The surface this nanobody covers is a short loop running into the start of a helix, with a methionine and an arginine side by side near its middle. It belongs to a rhodanese-like domain-containing protein from Bacteroidota. The structures and binding outcomes here are all predictions, with no measured affinities behind them.

Target sequence: MSILKKLFGVKVTDYNQLIKNGAIIIDVRTSGEYNSGHISGSTNVPLDKIKSKIKKIENLKKPVIFCCASGMRSGQATSIAKSRGVDAYNGGDWSGLKRKINN

Starting nanobody: EVQLQESGGGLVQAGGSLRLSCAASGRTSSIIAMGWFRQAPGKEREFVAEIRVAGGITYYADSVKGRFTISRDNAKNTVYLQMNSLKPEDTAVYYCAANVRSGGLEIYWGQGTQVTVSS

Backbone model:
Amino acid sequence: MSILKKLFGVKVTDYNQLIKNGAIIIDVRTSGEYNSGHISGSTNVPLDKIKSKIKKIENLKKPVIFCCASGMRSGQATSIAKSRGVDAYNGGDWSGLKRKINN
Amino acid sequence: EVQLQESGGGLVQAGGSLRLSCAASGRTSSIIAMGWFRQAPGKEREFVAEIRVAGGITYYADSVKGRFTISRDNAKNTVYLQMNSLKPEDTAVYYCAANVRSGGLEIYWGQGTQVTVSS
């Protein structure tokens, strides 16, 4: 986190640190979108299936980074997961997240 | 920081059409995408459609593809949802949402507008 952002009260999620801490990446796009390109090692759980999988996700006891095409679907998934006590983060669009993780 | 105001909801017969509008105000330059979610009674809020600010790329839930169209008027910071061939299953409160970049990613929500489709 940059010192300037800390001084101005702006929080920046450090996805690399989350990965170091054991975070998993869940892509909430449709299976067709995921099959056309995704972050290697990510798991596809389309948004409409998140609720049925939430207990399994919760039981992983790991931070979870959600991603999608733009961050909208992953934002909703993050909210659902947080309401169930998951340490969840909105990773935004999957290609942008991929770039941040690969450095 | 970002305020969203929906309009255009109402009662419509099955097979009919309705157009929702969502006007964004506040720090709208930080918006990277806008879209619509809906929540039917007793159900979780579900994704309907989104449009990215850059490039105008759109995405739709399978249940609305071919019937709903999302569009954006950049000059007015307004997003629209044209809903055609409406079904009783489309009955819900429709929420406008904006994805905002401000150090991280945040989702801002409107107050919602009721859409009721009678058979």

Residues are numbered sequentially along each chain, not by an antibody scheme. At the start, the binder's CDR2 lies against the target's Ala69 and Ser70, while CDR3 covers Ser70, Gly71 and Met72 and reaches Asn90. The framework takes part too: Phe37 rests on the target's Met72 and Gln76, Phe47 on Arg73, and Glu44 on Lys51. Each variant is built on the running best and compared with it.

The first swap is Leu105Ile, in CDR3, where the leucine lies against the target's Asn90. In the prediction, this variant behaves as a compromised binder. The complex no longer settles into a reliable arrangement, so there are no new contacts to read. Isoleucine branches closer to the backbone than leucine, which may suit this loop less well. Leu105 stays.

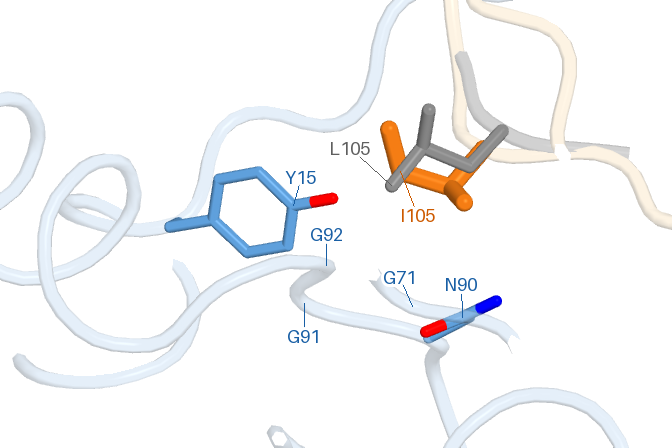
Leu105Ile near the target's Tyr15, Gly71 and Asn90, with the old side chain in gray, the new one in orange and target residues in blue. The close-ups each come from a single predicted structure, whose polar contacts are dashed; the text follows the consensus of the predictions, so the two can differ.

Gly35Lys puts a long, positive side chain at a CDR1 position where glycine only grazes the target's Met72. The swap is predicted to make the nanobody bind worse, and no trustworthy placement on the target emerges. There is probably little room here, and the target's Arg73 would be an unwelcome neighbor for a lysine. The glycine is kept.

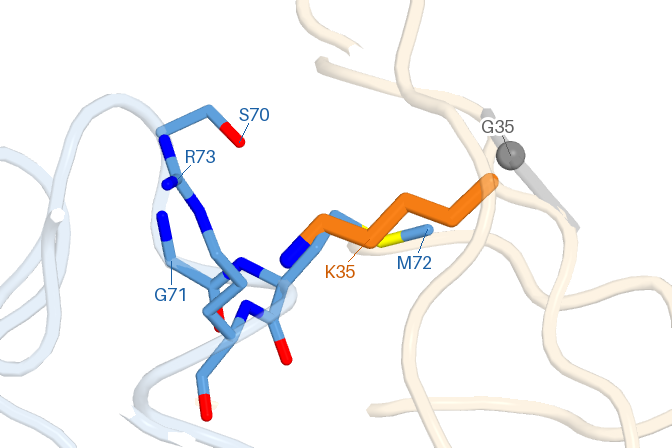
Gly35Lys laid onto the earlier design's pose, beside the target's Ser70, Gly71, Met72 and Arg73.

In CDR2, Arg52 hydrogen-bonds to the backbone of the target's Ala69 and leans on Ser70. With Arg52Trp in place, the binder is predicted to underperform the running best. Its position on the target becomes uncertain. A broad, rigid ring presumably cannot follow this loop as a slender, flexible chain does, and the swap is dropped.

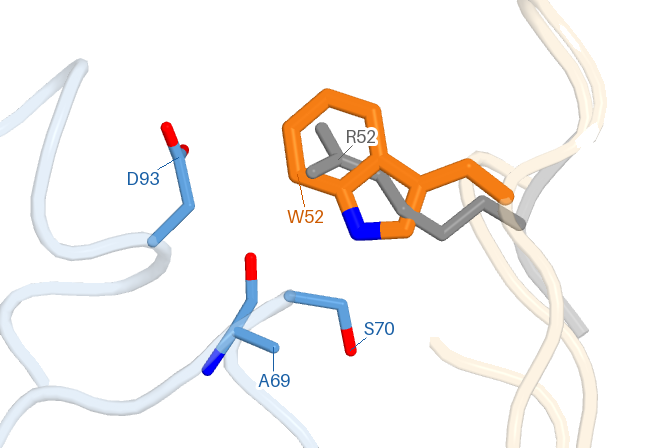
Arg52Trp with the target's Ala69, Ser70 and Asp93.

Arg52Lys replaces the same arginine, the partner of Ala69 and Ser70, with another positive residue. The binder with this swap is predicted to outbind the running best, and takes its place. Lysine still lies against Ser70, though without the backbone hydrogen bond, and the binder's Glu50 gains a salt bridge to the target's Arg73. My reading is that the smaller tip lets the neighboring side chains settle into a better arrangement.

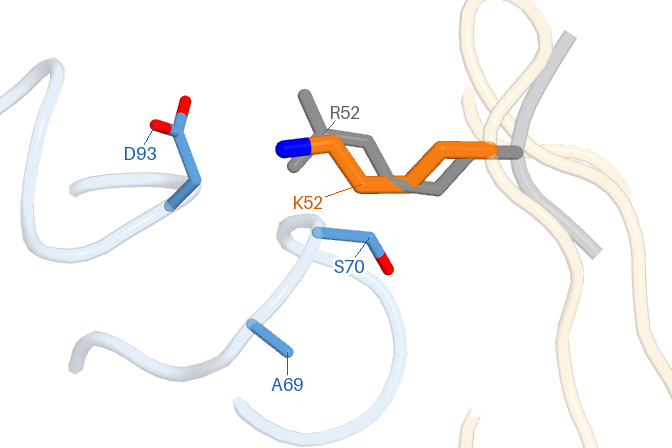
Arg52Lys with the target's Ala69, Ser70 and Asp93.

Asn99Leu changes a CDR3 residue that hydrogen-bonds to the backbone of the target's Ser70 and sits against Gly71 and Met72. Introduced into this binder, it is a large improvement for predicted binding and is carried forward. Leucine gives up the hydrogen bond but fits against all three residues, and the binder's Lys52 now bonds to the backbone of Ala69. A glycine and a methionine offer a largely nonpolar surface, so covering them with hydrocarbon is probably worth more than the amide's bond.

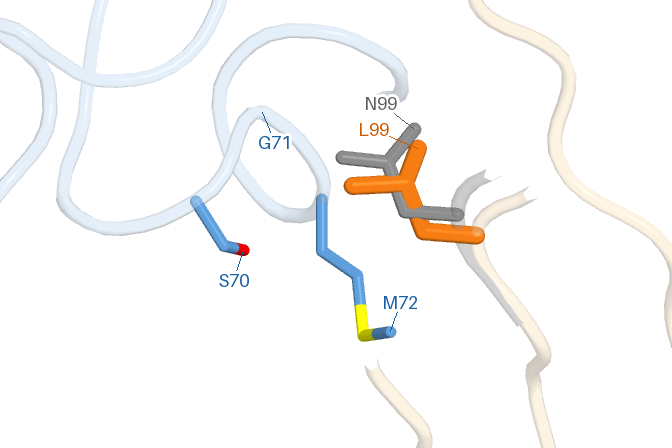
Asn99Leu against the target's Ser70, Gly71 and Met72.

Next door in CDR3, Ala98Ile enlarges a residue that has only glancing contact with the target's Met72. The short version: likely no change in predicted binding. Isoleucine makes the same marginal contact, which suggests that the added carbons point away from the target. The running best keeps Ala98.

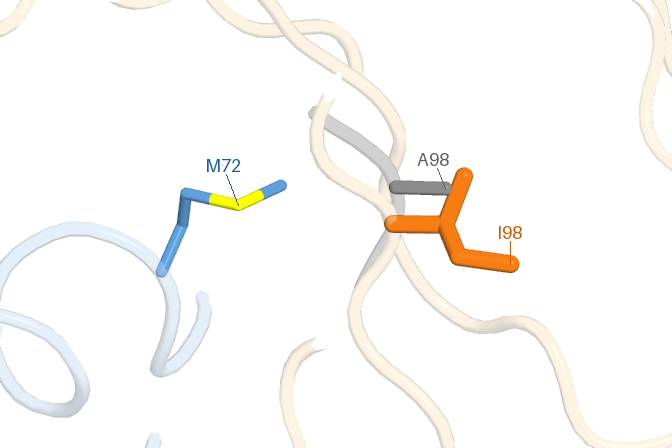
Ala98Ile near the target's Met72.

Gly103Asp adds a negative charge in CDR3, where the glycine just brushes the target's Val10. This variant behaves in the model as a binder equivalent to the running best. The aspartate finds no lasting partner on the target. The binder's Arg101 is no longer close to the like charge of the target's Lys100, but that relief brings no evident gain, and the swap is not kept.

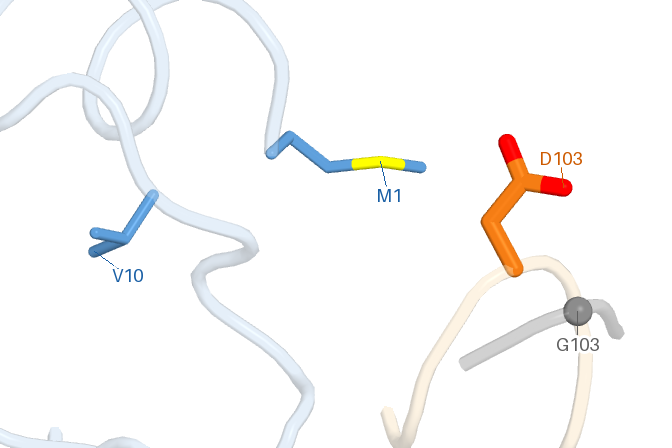
Gly103Asp with the target's Met1 and Val10.

Two CDR3 swaps come together in Ser102Gln and Ile107Ser. Ser102 hardly reaches the target's Val10, whereas Ile107 rests on Met72 and Gly75. The pair is predicted to make the nanobody bind the target better, and both enter the running best. Neither new residue holds a steady contact with the target, so the contacts do not explain the gain, and neither swap can be credited alone.

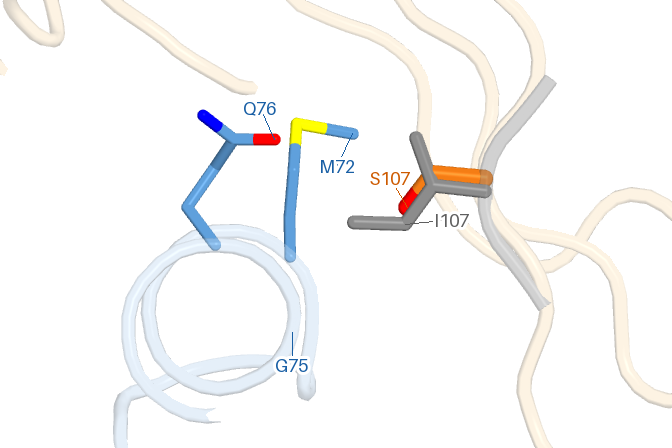
Ile107Ser with the target's Met72, Gly75 and Gln76.

Back in CDR2, Glu50 hydrogen-bonds to the target's Ser70 and forms the salt bridge with Arg73. With Glu50Trp in place, the binder is predicted to fall far short of the running best. No dependable model of the complex results. Tryptophan cannot reproduce the carboxylate's pair of interactions, and its bulk probably crowds the middle of the interface. Glu50 remains.

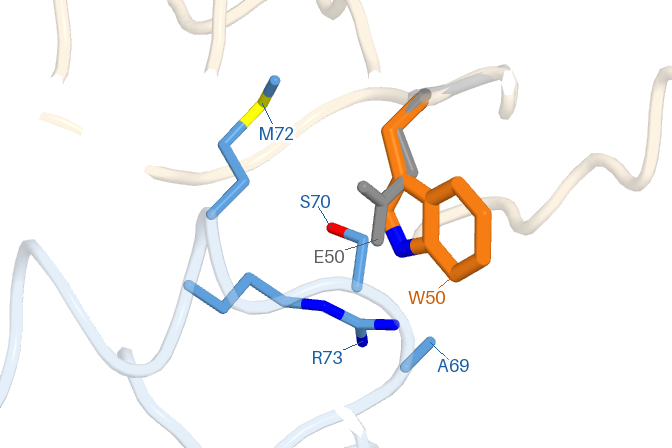
Glu50Trp laid onto the earlier design's pose, with the target's Ala69, Ser70, Met72 and Arg73.

Gly35Lys now comes up on the current running best, where the glycine still only skims the target's Met72. The binder with this swap underperforms by a wide margin in the prediction, again without a well-defined docking. The changes made elsewhere do not seem to have opened any space for a lysine, and it is discarded.

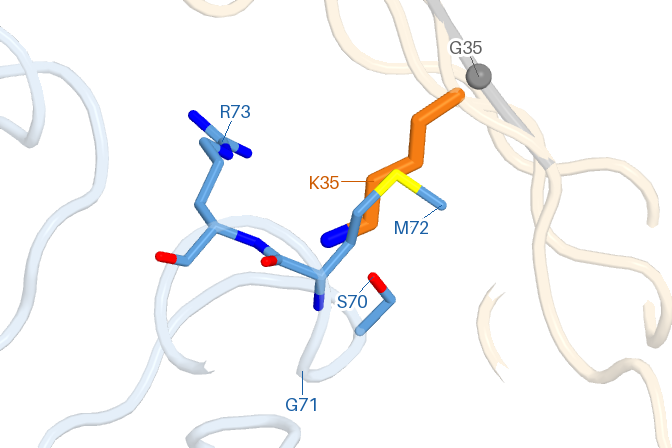
Gly35Lys laid onto the earlier design's pose, near the target's Ser70, Gly71, Met72 and Arg73.

Glu50Arg reverses the charge of the residue that engages the target's Ser70 and Arg73. It is a major setback for predicted binding and is not retained. The model cannot place this binder with any certainty, but an arginine would face Arg73 with a like charge. Taken with the tryptophan result, this points to the acidic group itself as what matters at position 50.

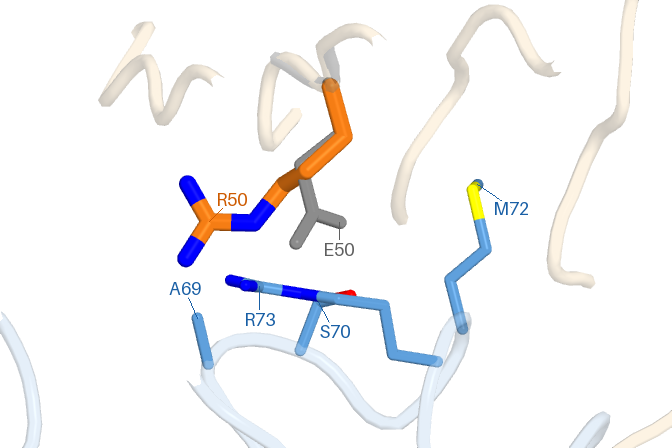
Glu50Arg laid onto the earlier design's pose, with the target's Ala69, Ser70, Met72 and Arg73.

Ala97Leu lengthens a side chain at the base of CDR3 that already sits against the target's Met72. In short, the prediction is better binding, and this becomes the running best. Leucine has the same partner as alanine, so the likely gain is a fuller nonpolar fit around the methionine. Unlike position 98, this one appears to direct its extra bulk toward the target.

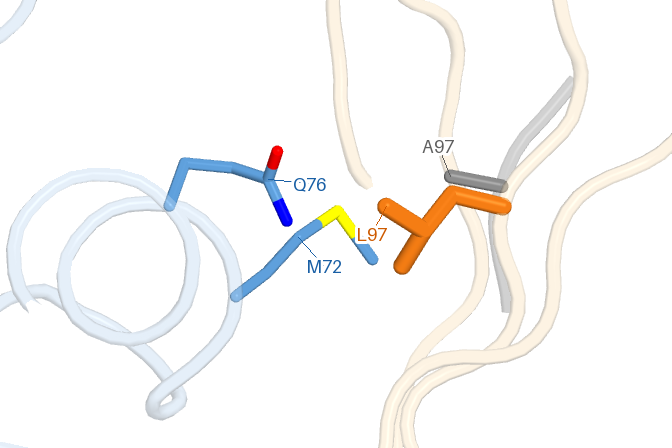
Ala97Leu with the target's Met72 and Gln76.

Gly103Pro stiffens CDR3 at a glycine that now lightly touches the target's Lys11. The variant is predicted to behave much like the running best. Proline keeps the same faint contact, so the loop apparently does not depend on glycine's flexibility here. The running best is unchanged.

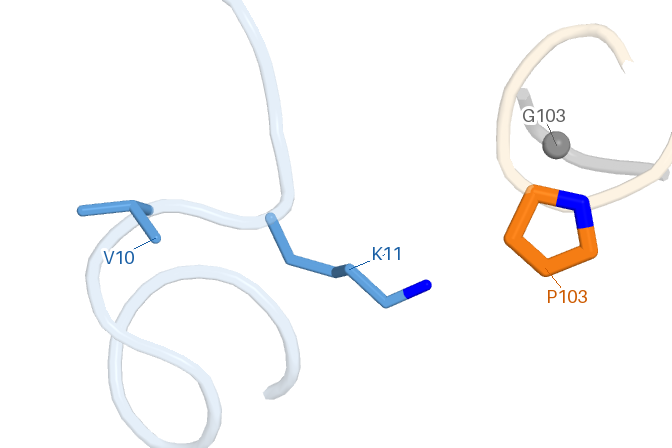
Gly103Pro near the target's Val10 and Lys11.

Gly103Val puts a branched, nonpolar side chain on that same glycine at the edge of the target's Lys11. The swap is predicted to make the nanobody bind no differently, and Gly103 stays. Valine does settle against the target's Val10, but a contact this peripheral seems to be worth little. Aspartate, proline and valine all giving the same answer suggests a tolerant position.

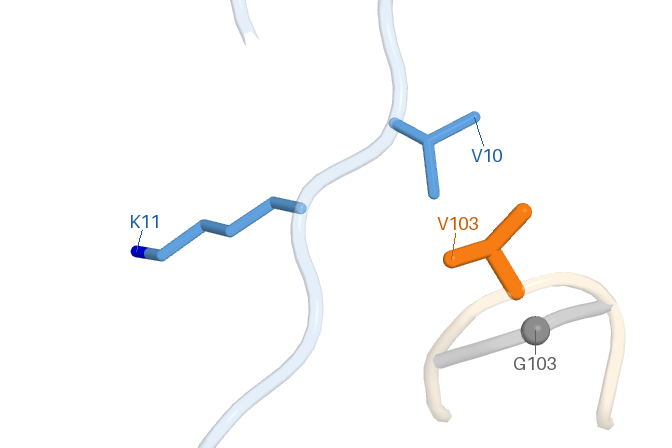
Gly103Val near the target's Val10 and Lys11.

Gly35Asp brings a shorter, negative side chain to the CDR1 glycine that grazes the target's Met72. With it in place, the binder is predicted to underperform the running best badly, and it is set aside. No convincing bound arrangement is found, even though the charge would complement the target's Arg73. Since both signs of charge fare poorly, the likely trouble is lack of room or the cost of burying any charge beside the methionine.

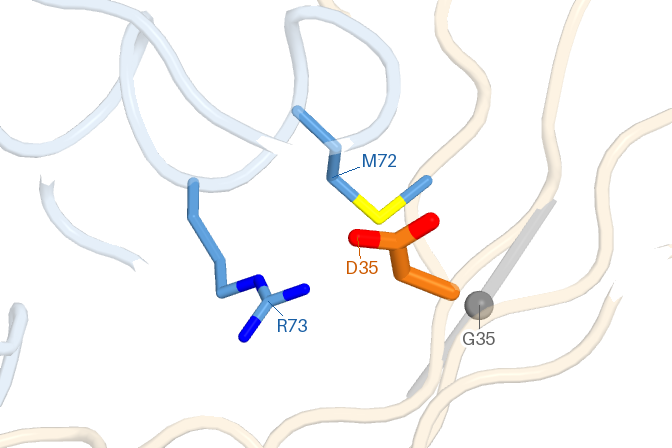
Gly35Asp laid onto the earlier design's pose, beside the target's Met72 and Arg73.

Lys52Val and Ser107Ile arrive as a pair. Lys52 bonds to the backbone of the target's Ala69 and lies along Ser70, while Ser107 has only a slight contact with Gln76. The binder with both swaps is predicted to do far worse than the running best, and neither is kept. Valine scarcely reaches Ser70 and loses the hydrogen bond, while isoleucine regains its old contacts with Met72 and Gly75. The shorter reach at position 52 is a plausible cause, but the swap at 107 also undoes half of an earlier favorable pair, so the blame cannot be divided.

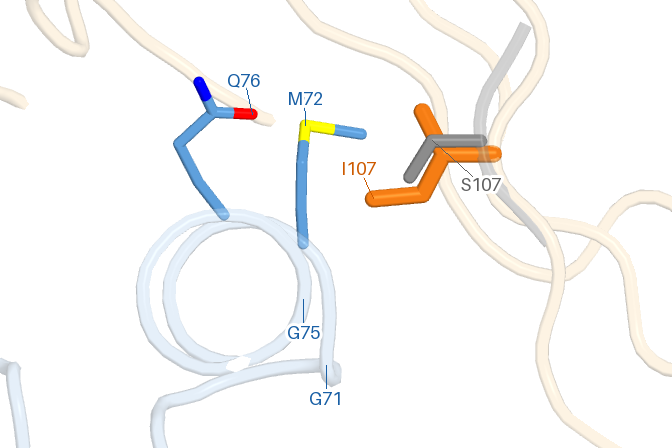
Ser107Ile with the target's Gly71, Met72, Gly75 and Gln76.

The best design overall carries Arg52Lys, Ala97Leu, Asn99Leu, Ser102Gln and Ile107Ser. It is predicted to bind far better than the starting nanobody, with a well-defined modelled interface.

Final nanobody: EVQLQESGGGLVQAGGSLRLSCAASGRTSSIIAMGWFRQAPGKEREFVAEIKVAGGITYYADSVKGRFTISRDNAKNTVYLQMNSLKPEDTAVYYCLALVRQGGLESYWGQGTQVTVSS

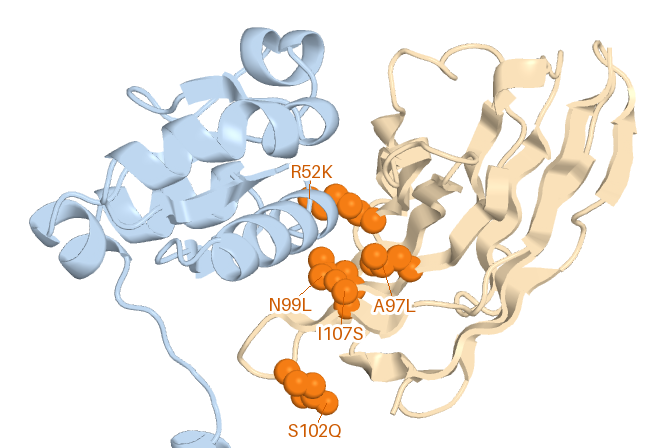
The whole final complex, with the target in pale blue, the binder in pale orange and the side chains that differ from the start as orange spheres.

What the predictions favor on this target is a nonpolar enclosure for Met72 with specific polar contacts beside it. The binder's Leu97 and Leu99 supply that enclosure along with Phe37, and Leu99 also covers the target's Ser70 and Gly71. Position 50 calls for glutamate, which engages both Ser70 and Arg73. Position 52 does best with lysine, long and slim enough to reach the backbone of Ala69. Around this core, the binder's Phe47 lies on Arg73, Tyr59 on Glu33 and Ala69, and Trp109 on Gln76, while Glu44 forms a salt bridge with Lys51, though none of these is tested by a swap.

The predictions argue against a charged side chain in place of Gly35, an aromatic ring or positive charge at 50, tryptophan at 52 and isoleucine at 105. Gln102 and Ser107 are favored as a pair, for reasons the contacts leave open. The swaps tried at 98 and 103 make little difference, so added hydrophobic bulk is expected to pay off mainly where it fits closely against Met72 and the loop leading into it.